User: The target is a DUF3244 domain-containing protein.

Target sequence: MKEVSLPAAIVHLSVVLPRFSEVGSYNVNVSKDKTGSQIIATGAGNAVERDGGKVSVNVMLDLRAAKPGAYFLATVRGTDNGTYYYPLKIN

Starting nanobody, numbered sequentially: QVQLQESGGGLVQAGGSLRLSCAASGRTDSLHSTAWFRQTPGKEREFVAAIIPSAEILLYADSVKGRLTISRGNAKNTVSLQMNVLKPDDTAVYYCAAKRSASVRTYEYWGQGTQVTVSS

Structure prediction before any mutation:
Amino acid sequence: MKEVSLPAAIVHLSVVLPRFSEVGSYNVNVSKDKTGSQIIATGAGNAVERDGGKVSVNVMLDLRAAKPGAYFLATVRGTDNGTYYYPLKIN
Amino acid sequence: QVQLQESGGGLVQAGGSLRLSCAASGRTDSLHSTAWFRQTPGKEREFVAAIIPSAEILLYADSVKGRLTISRGNAKNTVSLQMNVLKPDDTAVYYCAAKRSASVRTYEYWGQGTQVTVSS
């Protein structure tokens, strides 16, 4: 299970992207649903190759105004908007 | 039950480095996340960093971004906190904590803490 828990604070994330992900520009969004509407936080980062051929991106998210509850964390590839979702709890 | 034991604290000059370790024992197979917190006397416990292994996500408080790095340790069931370019403001007791589920608001398991003192 890939559920993610984040505090309602300013956080810096390092996210290892799915296998075969491209390096380059990504956005990481927090939203109420998977439709891409009602984004409550977003951060941008440049994904780079790390040890073992894994690709990861670092972003900052400001979650201080988020109410506790269920959300989605999404990684969005800049070149084509390819999107991967995680179920997210903000505590 | 899960038990957590911190190690690696000590006295270091400003600009220096320390590596803290947190060893977990007991029923560790279902832990959702392991985190580091720190506390100075008279202040509330402050979140520092966490690792969520199943999602391969690391997270850091804004105050420590770029200087502290959380990772899996070399030994089984260990988590490390590498602390670089230490400042006097980093002086605190550092606690390892863990929880079993994303839905739990607070961390359920805590170590006894390890003192880090950074001299100017």

Advisor: Every structure and effect on binding here is a computational prediction, not a measurement.

User: The binder's E56, in CDR2, packs against target V16, shares a backbone hydrogen bond with it, and forms a salt bridge with target K54. With E56I, does the binder hold on any differently?

Advisor: Yes, it is predicted to lose much of its hold, and no reliable pose emerges. Isoleucine cannot pair with lysine, so the lost salt bridge is a likely cause.

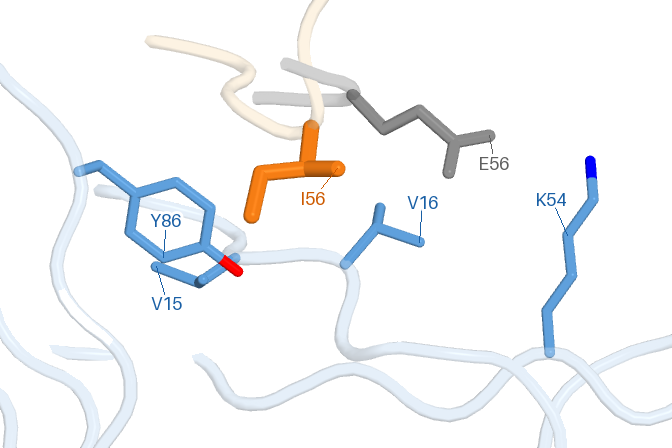
E56I near target V16 and K54, with the old side chain gray, the new one orange and target residues blue. Each close-up shows one of several predicted models, with close polar atoms joined by dashes; the text counts only contacts that most of the models share.

User: A102 in CDR3 sits against target E3 and S5, with backbone hydrogen bonds to S5 and N91. What would you expect from A102Y?

Advisor: Expect much weaker binding. The binder's placement becomes uncertain, probably because a ring cannot fit where a methyl group sat.

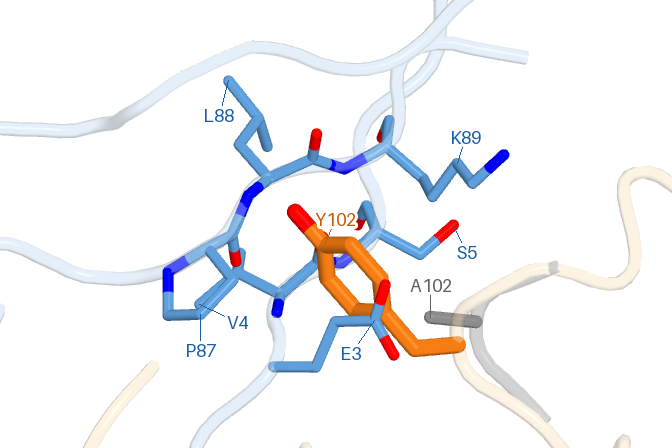
A102Y laid onto the earlier pose, near target E3, S5 and K89.

User: S30 in CDR1 makes no lasting target contact. Is S30G worse at binding?

Advisor: No, it's predicted to be better, and becomes the working design. G30 makes no lasting contact either, but binder H32 now packs against target S5. Glycine's flexibility may let the loop settle closer.

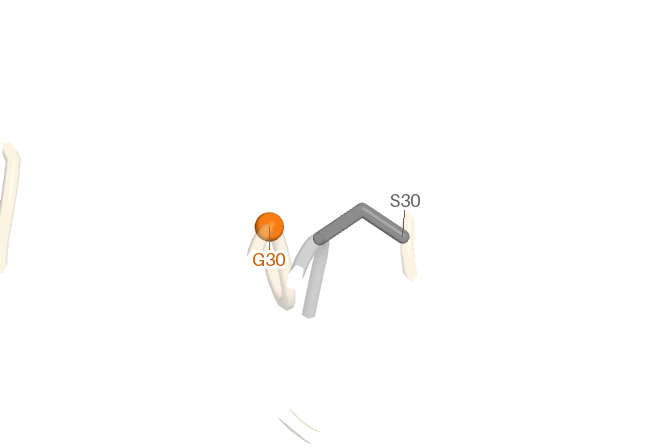
S30G, with no target residue close enough to draw.

User: S54 in CDR2 only grazes target K2. After S54L, does the binder bind more or less avidly?

Advisor: Less avidly, by prediction. Leucine also just grazes K2, while binder A102 gains contact with target K89. These contacts don't explain the decline.

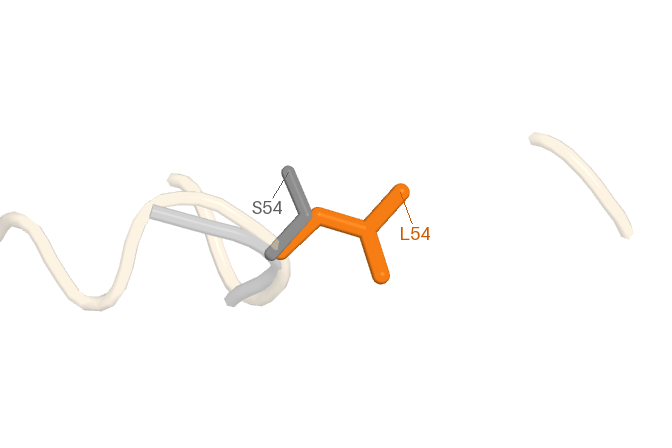
S54L, with no target residue within drawing range.

User: H32 in CDR1 hydrogen-bonds to the backbone of target E3 and rests on S5. Should I expect H32Q to leave binding intact?

Advisor: Expect a large change for the worse, with no dependable pose. Glutamine can also hydrogen-bond, so the histidine ring's shape may be what matters.

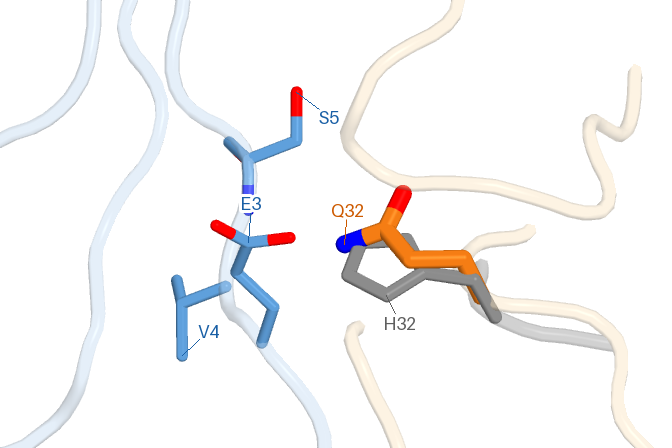
H32Q beside target E3, V4 and S5.

User: Binder I52 in CDR2 brushes target E3, V4 and S5, E56 pairs with target K54, and S103 in CDR3 hydrogen-bonds to target K89. Do I52V, E56R and S103R together alter the hold?

Advisor: Yes, the predicted hold is far weaker and the pose unresolved. Both arginines could be repelled by those lysines, but this trial cannot apportion blame.

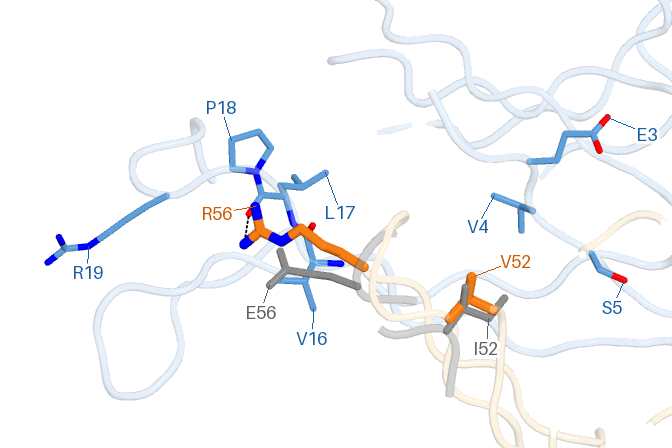
E56R and I52V near target E3 to S5 and V16 to R19.

User: What would you expect from S54E, A102V and S103D? The old residues respectively graze target K2, contact E3, S5 and N91, and hydrogen-bond to K89.

Advisor: Expect weaker binding. Binder E54 and D103 form salt bridges with target K2 and K89, and V102 still packs on E3 and S5, but its backbone bond to N91 is gone. That loss may outweigh the charge pairs, which gain little when exposed to water.

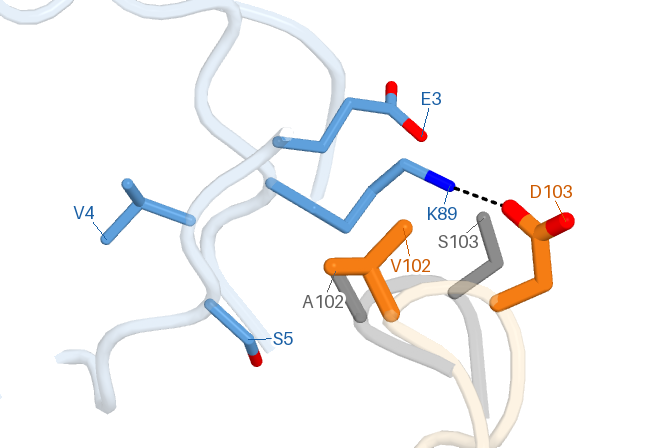
A102V and S103D near target E3, S5 and K89.

User: Binder A102 contacts target E3, S5 and N91, S103 bonds to K89, and V104 brushes N91. Is a variant with A102H, S103H and V104T worse than the working design?

Advisor: Yes, far worse in the prediction, with no trustworthy pose. Crowding at 102 would echo A102Y, though the other substitutions may contribute.

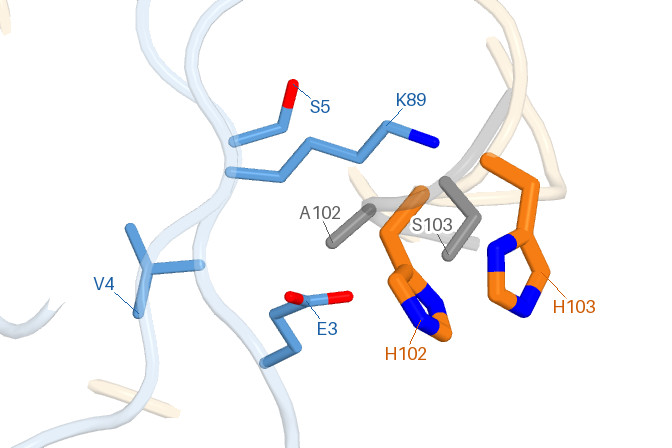
A102H and S103H near target E3, S5 and K89.

User: Binder S54 skims target K2, S103 bonds to K89, and R105 in CDR3 packs against N91. Is binding more or less avid after S54D, S103H and R105Y?

Advisor: Much less avid, as modelled. D54 still skims K2 and Y105 keeps the N91 contact, but H103 trades K89 for packing and a hydrogen bond with target E3. Binder A102 loses its S5 packing and N91 bond, suggesting CDR3 has shifted.

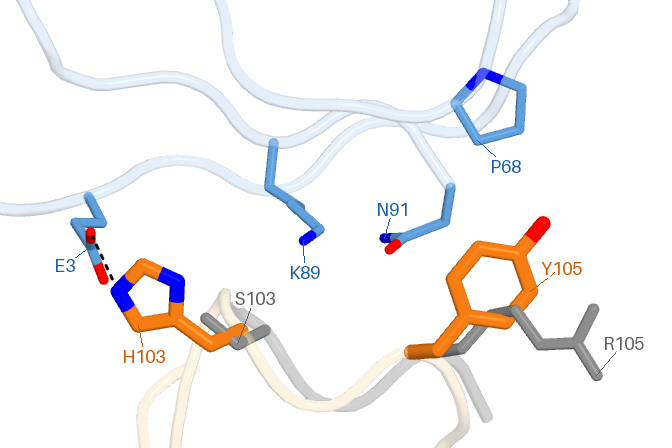
S103H and R105Y near target E3, K89 and N91.

User: L58 in CDR2 packs on target S14 and pairs with its backbone. In CDR3, K99 hydrogen-bonds to target S5, and A102 contacts E3, S5 and N91. Should L58P, K99Q and A102P leave binding intact?

Advisor: No, expect it to worsen greatly, with no clear pose. Proline lacks a backbone NH, so it could break hydrogen bonds at either site, though no substitution is isolated here.

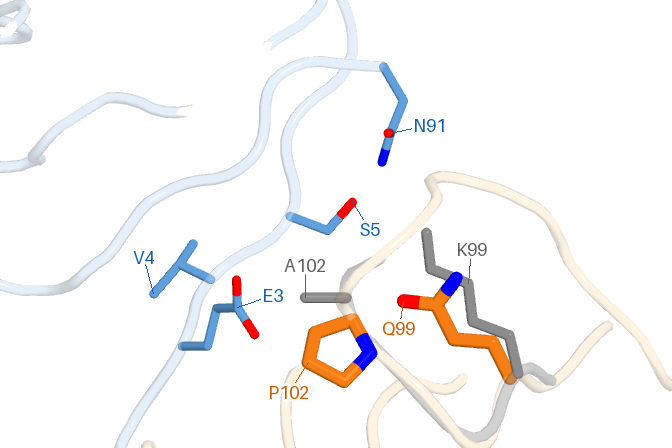
A102P and K99Q laid onto the earlier pose, near target E3, S5 and N91.

User: Binder H32 touches target E3 and S5, S54 grazes K2, and K99 bonds to S5. Does the hold differ with H32S, S54T and K99T?

Advisor: Yes, the computed hold drops sharply and the placement is uncertain. The shorter side chains at 32 and 99 may both fall short of S5.

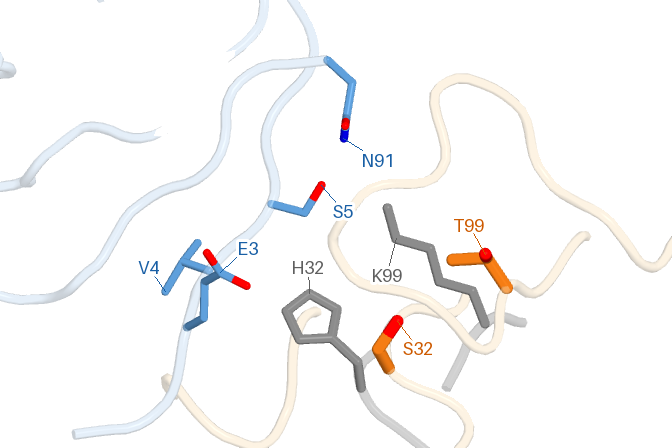
H32S and K99T near target E3, S5 and N91.

User: What about H32V, A55K and R105I? Binder H32 meets target E3 and S5, A55 in CDR2 packs on Y86, and R105 on N91.

Advisor: Expect far weaker binding, without a convincing pose. Losing the histidine may suffice, given H32Q, and a long lysine could also crowd Y86.

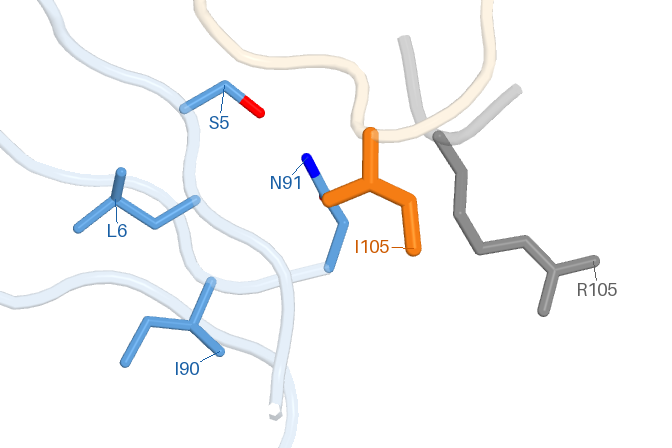
R105I laid onto the earlier pose, near target I90 and N91.

User: Binder I52 only lightly touches target E3, V4 and S5. Is I52V alone worse than the working design?

Advisor: Yes, it's predicted to be far worse, with no reliable pose. Such light contacts hardly explain it; the missing methyl group may support CDR2's shape. The earlier trial containing I52V could therefore have suffered even without its arginines.

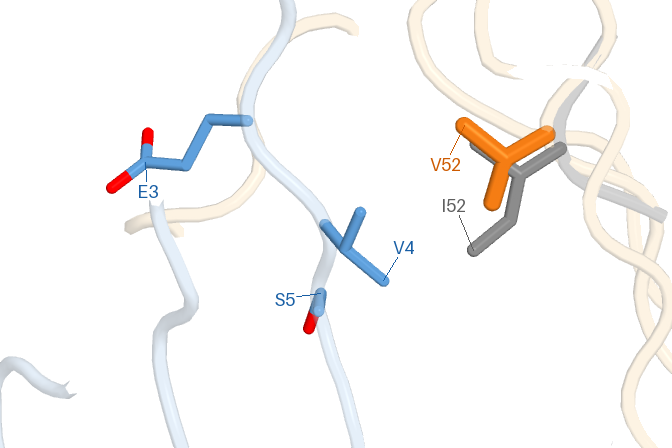
I52V beside target E3, V4 and S5.

User: I57 in CDR2 packs against target V4 and V15. Does I57E bind more or less avidly?

Advisor: Far less avidly, the prediction suggests, and no pose stands out. Burying a charge against two valines is probably costly.

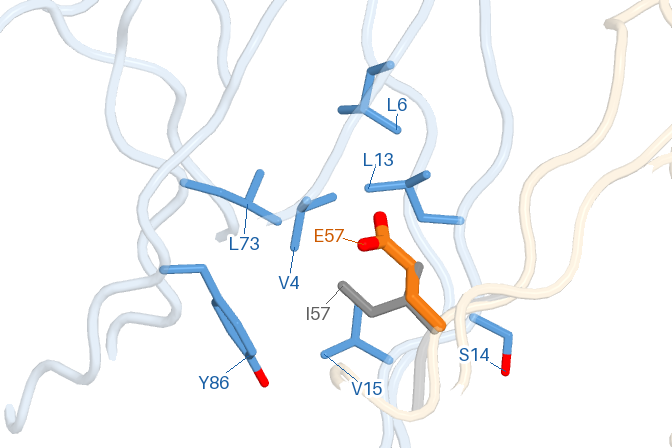
I57E laid onto the earlier pose, among target V4, L6, L13, V15 and Y86.

User: Binder A102 lies against target E3 and S5 and bonds to N91. Should A102I leave binding intact?

Advisor: No, expect a steep decline and an unresolved pose. Isoleucine and tyrosine each hurt alone here, which points to a lack of room.

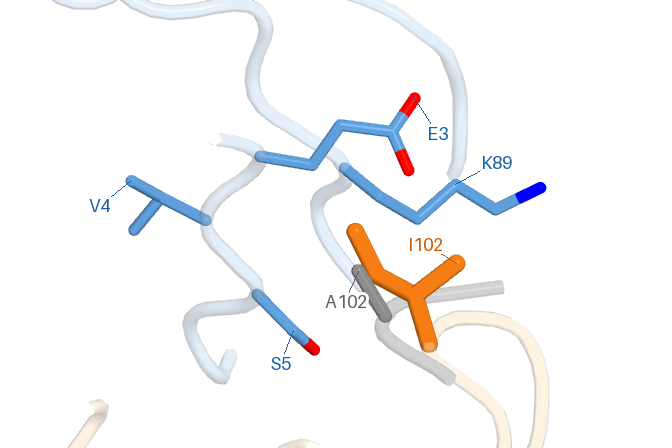
A102I near target E3, S5 and K89.

User: Binder L58 has packing and a backbone hydrogen bond with target S14. Does L58V hold on any differently?

Advisor: Yes, it is predicted to hold on better, and joins S30G in the working design. Both contacts remain. Valine favors an extended backbone, which may steady the pairing with the target's strand.

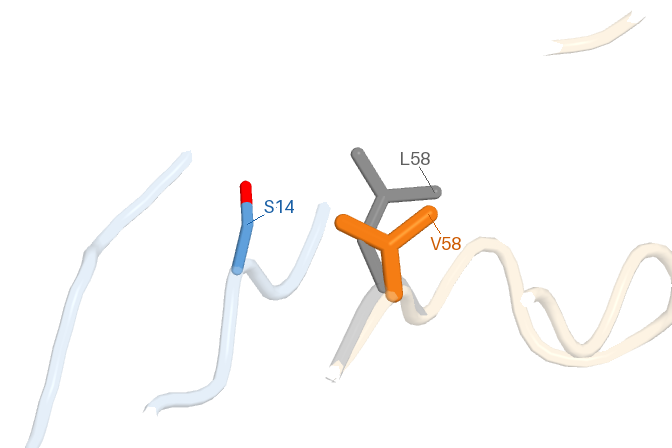
L58V beside target S14.

User: L59 in CDR2 packs on target L6, P7 and L13. In CDR3, V104 brushes target N91 and E108 has no persistent contact. What would you expect from L59F, V104A and E108Q?

Advisor: Expect stronger binding, so all three enter the working design. F59 keeps leucine's contacts and adds target V11, A104 makes a backbone hydrogen bond to N91, and Q108 still lacks steady contact. Binder I52 now packs on target V4, A55 on K2, and A102 bonds to S5. Fuller hydrophobic packing and a closer CDR3 could both help, but the credit cannot be divided.

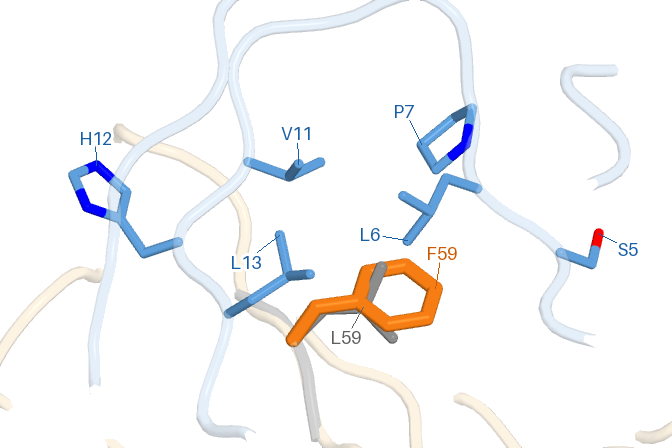
L59F among target L6, P7, V11 and L13.

User: Binder A55 packs on target K2 and Y86, S103 bonds to K89, and R105 skims P68 and N91. Is a variant with A55D, S103G and R105I worse?

Advisor: Yes, much worse by prediction, with no dependable pose. Glycine cannot make serine's side-chain bond, and aspartate may sit poorly against Y86, but their separate effects are unknown.

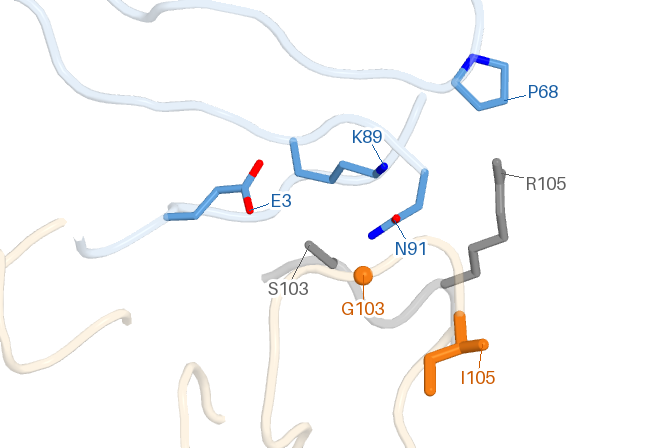
S103G and R105I near target P68, K89 and N91.

User: Binder S54 lightly touches target M1 and K2. Does S54D bind more or less avidly?

Advisor: Much less avidly, as computed, and the pose is uncertain despite the nearby lysine. The contacts offer no explanation. Since leucine also hurts, serine may help shape the CDR2 turn.

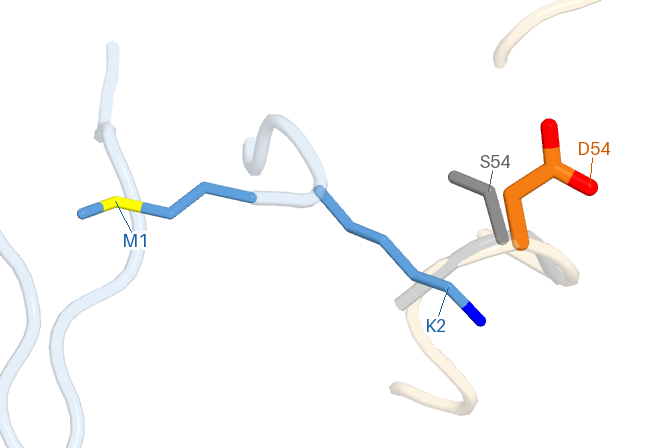
S54D near target M1 and K2.

User: Which design is best overall, and what does this target want?

Advisor: The best carries S30G, L58V, L59F, V104A and E108Q. It is predicted to bind far better than the start, with a confidently modelled interface.

Final sequence: QVQLQESGGGLVQAGGSLRLSCAASGRTDGLHSTAWFRQTPGKEREFVAAIIPSAEIVFYADSVKGRLTISRGNAKNTVSLQMNVLKPDDTAVYYCAAKRSASARTYQYWGQGTQVTVSS

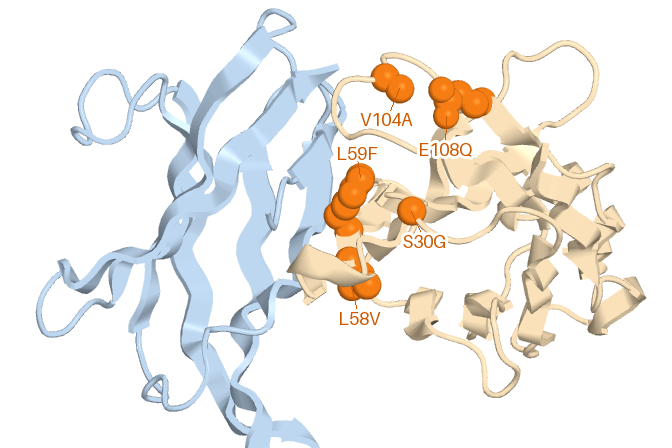
The final complex, with the target pale blue, the binder pale orange and changed side chains as orange spheres.

The predictions favor an extended CDR2 segment, with binder E56, V58 and framework Y60 pairing with the backbone of target V16, S14 and H12. They favor an acid at 56 for target K54, isoleucine at 52 and 57 against V4, and valine at 58. Phenylalanine at 59 suits the hydrophobic patch of L6, P7, V11 and L13, though it only appears alongside other substitutions. Framework D62 and K65 also contact target H12, but are never varied.

Elsewhere in the binder, the predictions favor G30, H32 and S54, and a small residue at 102 against target E3 and S5. The best design also has K99 bonding to target S5, S103 to K89 and A104 to N91, with less certain individual roles. The predictions disfavor bulk at 102, charge at 57, removing the acid at 56, shortening I52, and replacing H32 or S54, even when a new charge looks complementary.